The target was a DUF4242 domain-containing protein, and the binder was a nanobody (VHH). The site combined the end of a helix, several strand residues and two loops that both carried acidic side chains.

Target sequence: MATRTFTPEQLEEFDVPYTNLHDEQVDSRRWADTRRCVFRAPDDGKTYEVTYQVPATEHQECDTWFDQDQITAAEVEQVPVTVMQWKPCT

Starting nanobody: EVQLLESGGGEVQPGGSLRLSCAASGFTISDYTMSWYRQAPGKQREWVSVILRKGITYYAESVKGRFTISRDNAKNTLYLQMSSLRAEDTAVYYCTSLEYPENPGLPAKEYWGQGTLVTVKP

This is the structural model for those sequences.
Amino acid sequence: MATRTFTPEQLEEFDVPYTNLHDEQVDSRRWADTRRCVFRAPDDGKTYEVTYQVPATEHQECDTWFDQDQITAAEVEQVPVTVMQWKPCT
Amino acid sequence: EVQLLESGGGEVQPGGSLRLSCAASGFTISDYTMSWYRQAPGKQREWVSVILRKGITYYAESVKGRFTISRDNAKNTLYLQMSSLRAEDTAVYYCTSLEYPENPGLPAKEYWGQGTLVTVKP
């Protein structure tokens, strides 16, 4: 699995997680929601995923990057998937 | 309604120059990440260059030193100045924008122009 490390300062420069190609919630805590985003790094044109957090309410505070000074991001690609669905018989 | 309209493509000799333009409407280009992509016949789409909201620029290795991305905020227009053109630069060039959502956690919308053809003659 190919990975790259980013600093919070690099990610802020890249407007991550705001400038994302995909974003989804993966967990919810009383104080913070954990989210996963996919972004294209401007300096190499490759696509990565990272996990970050946001405050659960406007009265909460949390560090976007879980107080990390290096964020390891997996390089990702979009692939088609086939899903099974239950449909009425015709 | 967001629209991106590319122009400035055409035929050019090797070593020549072209400037591509991308007129944007429906948003302010300095608020978004703006990029150029290209796609040669029979090949995958390839990133070329980007200008970030703060004005920082990056280039694919294959075009560094030959292409310059810029923008004119008063005209709401993105540019790609291409010089020292080579046969491998022949492609349809696309202008793109990536929305900057007000809050994180919302997917940014990505917008694409219809493209402009650049042909570098052998």

Residues are numbered sequentially along each chain, not by an antibody scheme. All structures and shifts in binding came from computation, with nothing measured.

In the starting model, the nanobody's CDR2 covered target residues E13, F14, D15, P42 and D43, while its framework residues Y37 and W47 met target R40, D44 and G45. CDR3 ran along the target from Y18 to L21 and reached R35, Y52 and V54. Each candidate was made from the best design so far, called the parent, and compared with it.

The first candidate, P107S/A108L in CDR3, gave a predicted loss. In the parent, P107 had only grazed target N20 and D23, and A108 had made a backbone hydrogen bond to N20. The edited nanobody could not be placed reliably on the target, so there were no new contacts to interpret, and neither edit could be blamed alone.

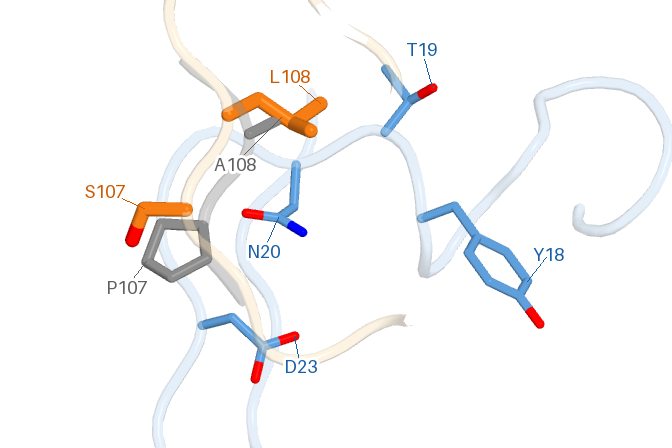
P107S/A108L near target Y18, T19, N20 and D23, with old side chains in gray, new ones in orange and target residues in blue. Each close-up shows one of several predicted models, with close polar atoms joined by dashes; the description keeps to bonds found in a majority of the models.

P107T raised predicted affinity. Where proline had made little contact, threonine rested against target L21, plausibly because its methyl group suited that nonpolar side chain. Nearby, binder Y100 gained a hydrogen bond to target D15, and both Y100 and A108 met target T19, although binder P101 drew away from target Y18. This candidate became the parent.

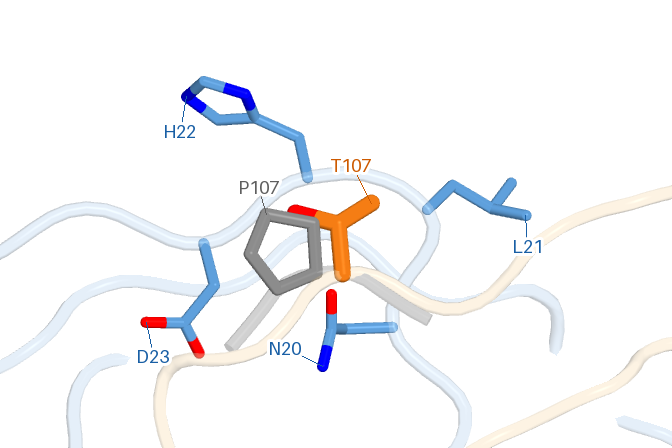
P107T beside target N20, L21, H22 and D23.

Predicted affinity was lower with Y100W, also in CDR3. Tryptophan still lay against target D15 and Y18, but lacked the tyrosine's hydrogen bond to D15 and its contact with T19. Further along, binder T107 shifted toward target H22 and D23, and binder A108 lost its backbone bond to target N20. The larger ring may have pushed the loop out of position.

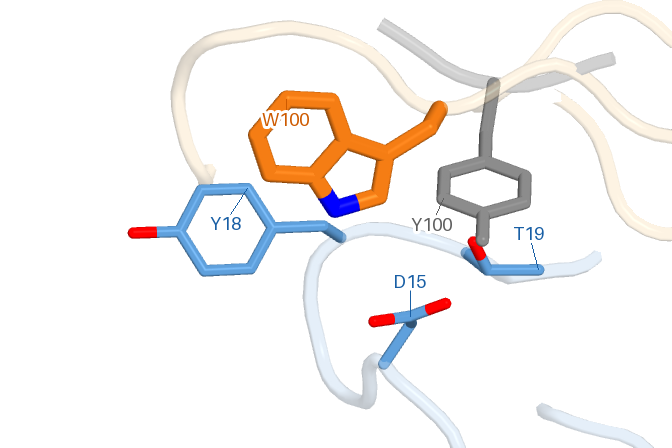
Y100W with target D15, Y18 and T19.

In CDR2, L52D brought a large predicted loss. Leucine had sat against target P42, and the aspartate variant yielded no trustworthy model of the complex. A likely cause was the cost of placing a negative charge on a nonpolar contact, in a region already rich in acidic target residues.

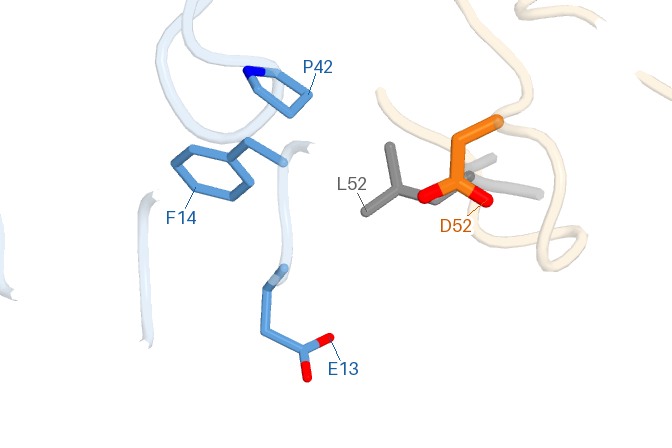
L52D near target E13, F14 and P42.

G105K in CDR3 produced a predicted gain and was carried forward. Glycine's backbone hydrogen bond to target Y52 gave way to a lysine lying along target R35. Two positive charges so close would normally repel, so charge did not explain the result. Changes elsewhere may have compensated: binder P104 left target V54 for P17 and a backbone bond to N20, and binder E110 reached target L21.

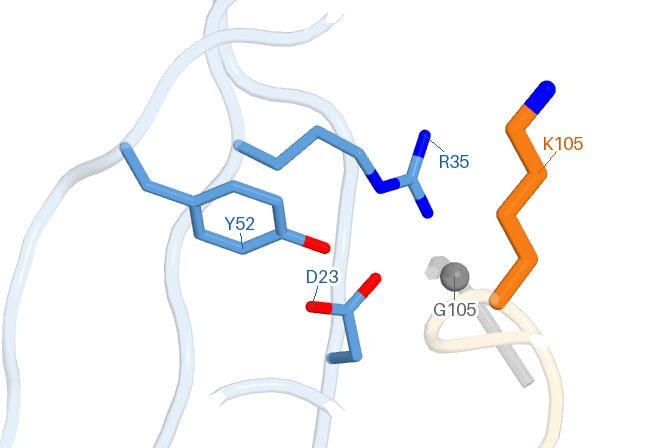
G105K among target D23, R35 and Y52.

At the next position, L106I made predicted affinity higher and gave the new parent. Leucine had formed a backbone hydrogen bond to target N20, whereas isoleucine scarcely reached that residue. The only added contact was between binder P104 and target Y52. Isoleucine branches close to the backbone, so it may have acted through the shape of the loop.

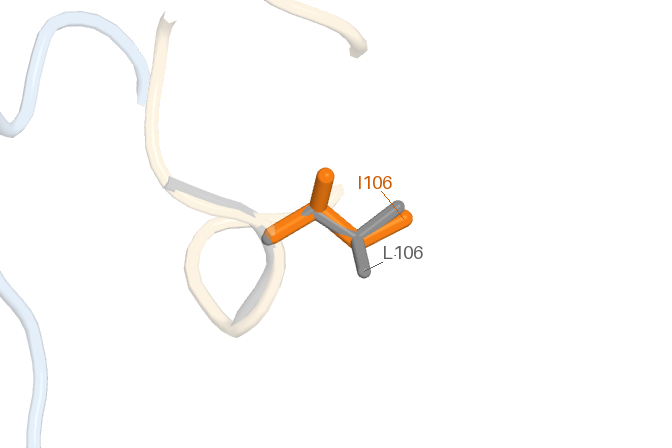
L106I, with no target residue close enough to be drawn.

The CDR3 edit A108G led to a predicted loss. Glycine kept the backbone pairing with target N20 and added further hydrogen bonding there, but alanine's contact with target T19 disappeared. Binder Y100 also lost its contact with T19 and its bond to target D15, and binder P104 its bond to N20. New contacts from binder L98 and I106 apparently did not make up the difference.

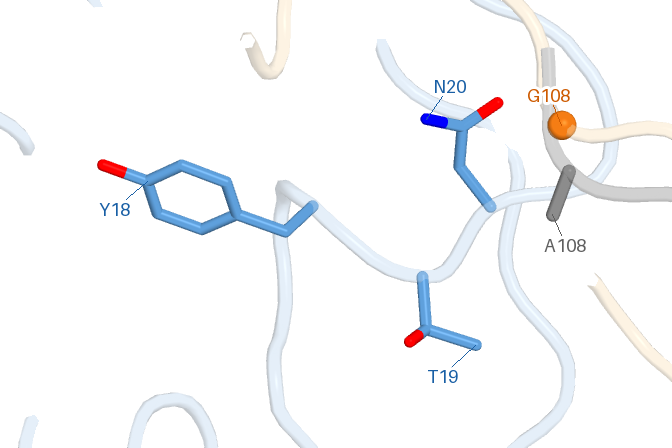
A108G alongside target Y18, T19 and N20.

With K105L, predicted affinity fell. Leucine still touched target R35 and removed the pairing of like charges, yet binder P104 lost its contact with target Y52. Relieving the apparent repulsion was therefore not enough, and the branched side chain perhaps fitted this turn less easily than flexible lysine.

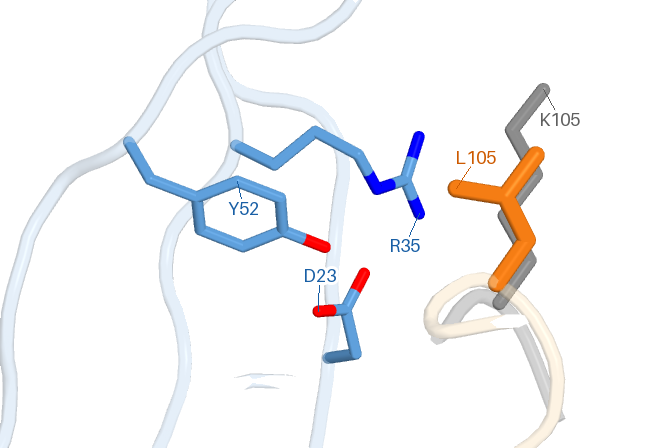
K105L with target D23, R35 and Y52.

I106Y caused a large predicted loss. Both side chains had only marginal contact with target N20, and the one other difference was that the charge of binder K105 no longer sat close to target R35. These contacts did not account for so large an effect.

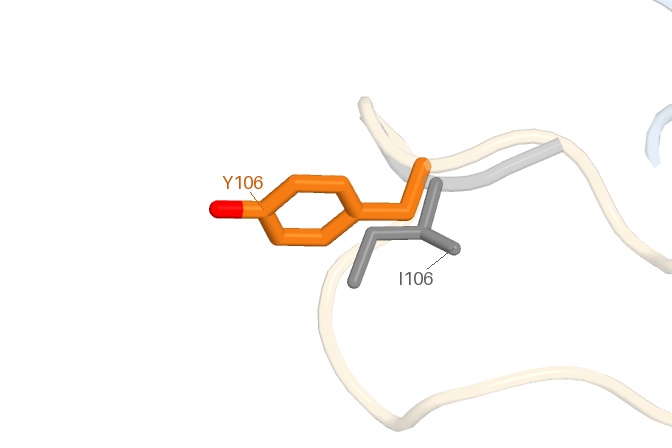
I106Y, with no target residue within drawing range.

Y58F in CDR2 left predicted affinity about the same, and the parent was retained. Removing the hydroxyl cost a hydrogen bond to target E13, while the ring stayed against target F14, P42 and D43. That bond therefore seemed to contribute little, as is common when water can replace a polar partner.

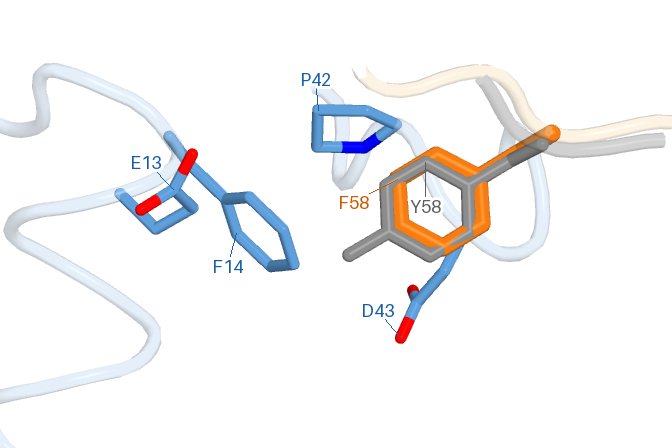
Y58F against target E13, F14, P42 and D43.

The CDR3 pair P101H/A108G gave a predicted gain, and both edits were kept. Proline had only brushed target Y18, but histidine formed a backbone-to-backbone hydrogen bond with it, plausibly using the amide hydrogen that proline lacks. G108 again traded contact with target T19 for more bonding to N20, and binder Y100 again lost its bond to target D15. Binder I106 bonded to N20, and T107 moved from target L21 to H22. Since A108G alone had been a predicted loss on this same parent, P101H made the difference, though it was never tested beside A108.

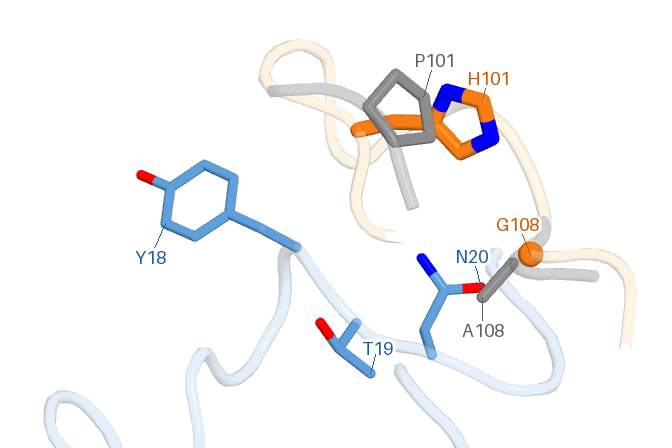
P101H/A108G along target Y18, T19 and N20.

Predicted affinity was much lower for I56Y/Y58N in CDR2. Position 56 exchanged its contact with target E13 for one with P42. Asparagine at 58 bonded to the target backbone at P42 and D43, but gave up the ring's packing against F14 and P42 along with the bond to E13. Given the tolerance of Y58F, losing the ring was a reasonable suspect, although the two edits were not separated.

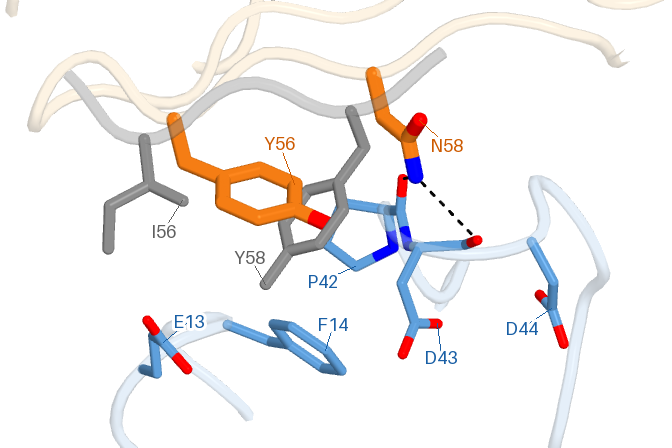
I56Y/Y58N near target E13, F14, P42, D43 and D44.

T33K/R53N, spanning CDR1 and CDR2, resulted in a large predicted loss. Threonine had hardly touched target T19, and the lysine replacing it reached the backbone of target R40 with a hydrogen bond. Meanwhile, the short, neutral asparagine could not maintain arginine's salt bridge to target D15. The broken bridge, a new positive charge near R40, or both could have been responsible.

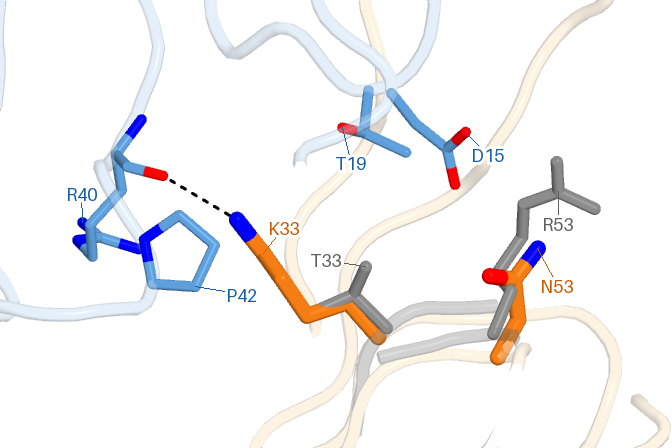
T33K/R53N with target D15, T19, R40 and P42.

Near the end of CDR3, E110I lowered predicted affinity. Glutamate had formed a salt bridge with target R40, while isoleucine leaned on target L21 instead. The nonpolar contact appeared to be worth less than the charge pair it replaced.

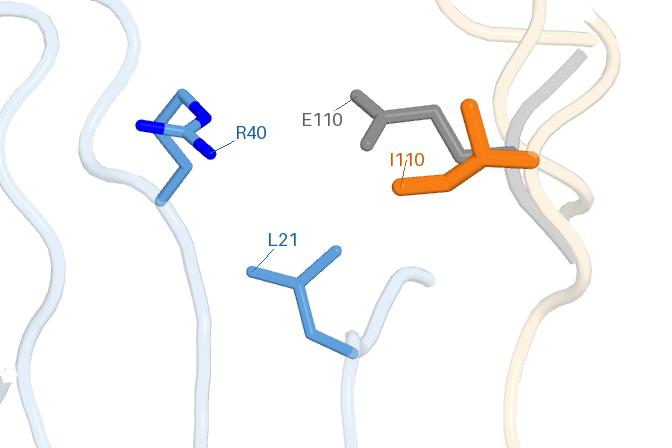
E110I beside target L21 and R40.

A large predicted loss followed Y100P. The tyrosine ring had covered target D15 and Y18, and proline touched only T19. Proline both shortens the side chain's reach and constrains the backbone, either of which could have hurt. Together with Y100W, this suggested a position sensitive to size and shape.

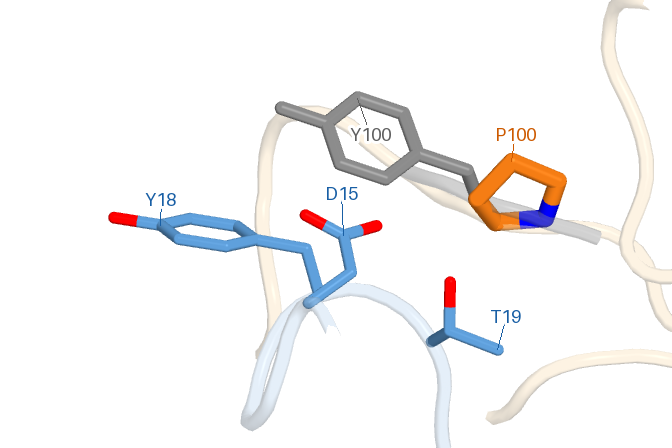
Y100P near target D15, Y18 and T19.

I56A made no appreciable difference to predicted affinity and was not adopted. Isoleucine had rested on target E13, which alanine hardly reached. This CDR2 contact, a nonpolar side chain against a charged one, seemed dispensable.

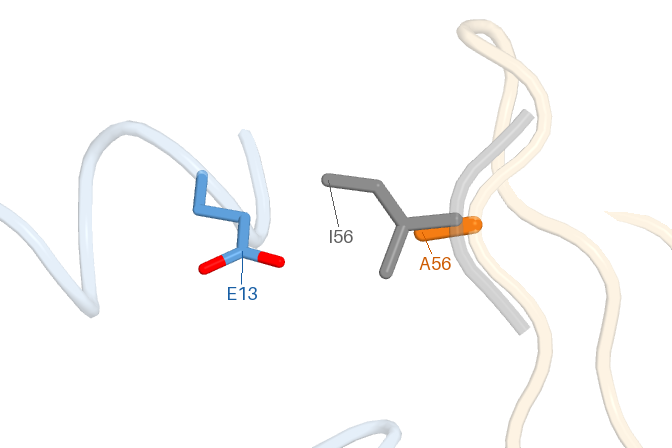
I56A next to target E13.

The reversion K105G left predicted affinity essentially level, so lysine stayed. Glycine gave up the contact with target R35 and recovered its backbone bond to target Y52, while binder P104 returned from target P17 and N20 to V54. The two arrangements looked comparable in this parent, suggesting that lysine's earlier advantage depended on the surrounding loop, which had since changed at three positions.

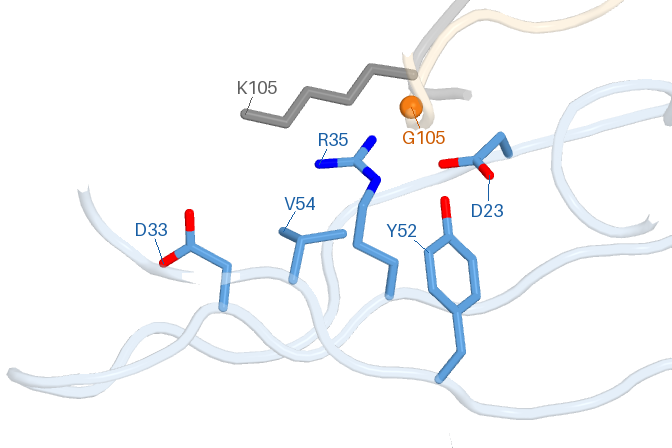
K105G among target D23, D33, R35, Y52 and V54.

V50M in CDR2 came out as a predicted loss. Valine had contacted target P42, and methionine kept that contact while extending to R40. The longer chain may have crowded an arginine already engaged by binder Y37 and E110, though no lost contact confirmed this.

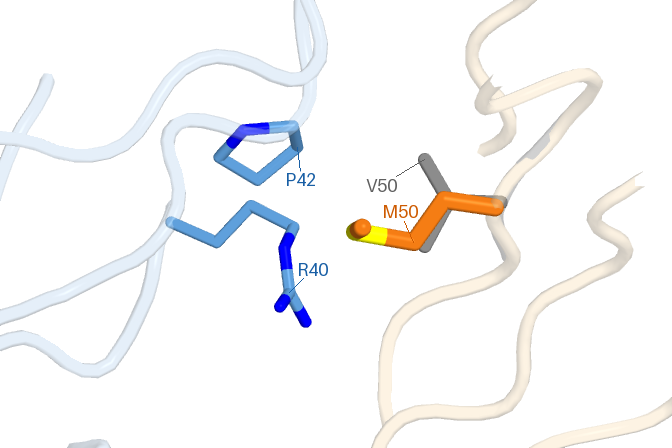
V50M with target R40 and P42.

Predicted affinity was about unchanged by E102D in CDR3, and the parent stood. Glutamate and aspartate each only skirted target Y18, consistent with a peripheral position where shortening an acidic side chain mattered little.

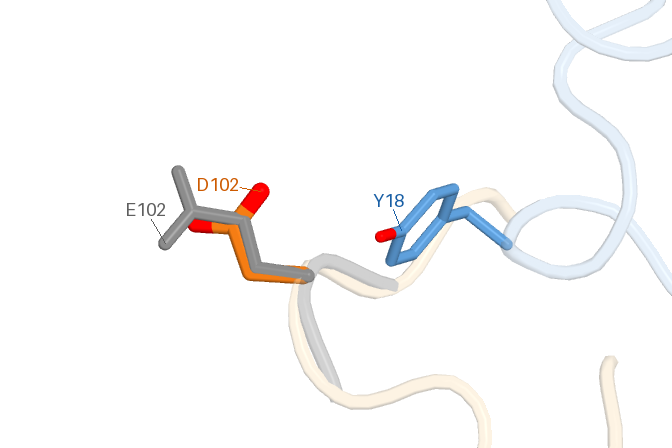
E102D near target Y18.

The best design overall was the candidate that introduced P101H/A108G. Relative to the start it carried P101H/G105K/L106I/P107T/A108G, all in CDR3. Its predicted affinity was much higher than that of the starting nanobody, and its interface was modelled with confidence.

Final nanobody: EVQLLESGGGEVQPGGSLRLSCAASGFTISDYTMSWYRQAPGKQREWVSVILRKGITYYAESVKGRFTISRDNAKNTLYLQMSSLRAEDTAVYYCTSLEYHENPKITGKEYWGQGTLVTVKP

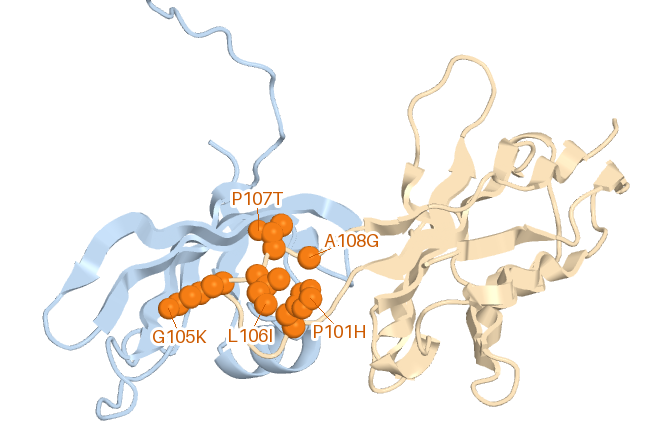
The whole final complex, with the target in pale blue, the binder in pale orange and side chains that differ from the start as orange spheres.

Taken together, the predictions favored a CDR3 whose backbone could hydrogen-bond to target Y18 and N20. In the binder, that went with histidine rather than proline at 101, isoleucine rather than leucine or tyrosine at 106, and threonine at 107, which ended up against target H22 and bonded to the backbone of D23. Glycine at 108 was favored only in company with H101. Binder position 100 preferred tyrosine over tryptophan or proline for covering target D15 and Y18. At 105, lysine and glycine were comparable in the final loop, while leucine had been a predicted loss.

Around target F14 and P42, the predictions favored modest nonpolar side chains at binder 50 and 52 and, probably, an aromatic ring at 58. They also supported keeping opposite charges paired: binder E110 with target R40 and, less certainly, binder R53 with target D15. The framework contacts from Y37 and W47 persisted but were never varied. The binder's Y58 hydroxyl, bulk at 56 and side-chain length at 102 mattered little. The single edits most strongly disfavored were an acid at 52, proline at 100 and tyrosine at 106.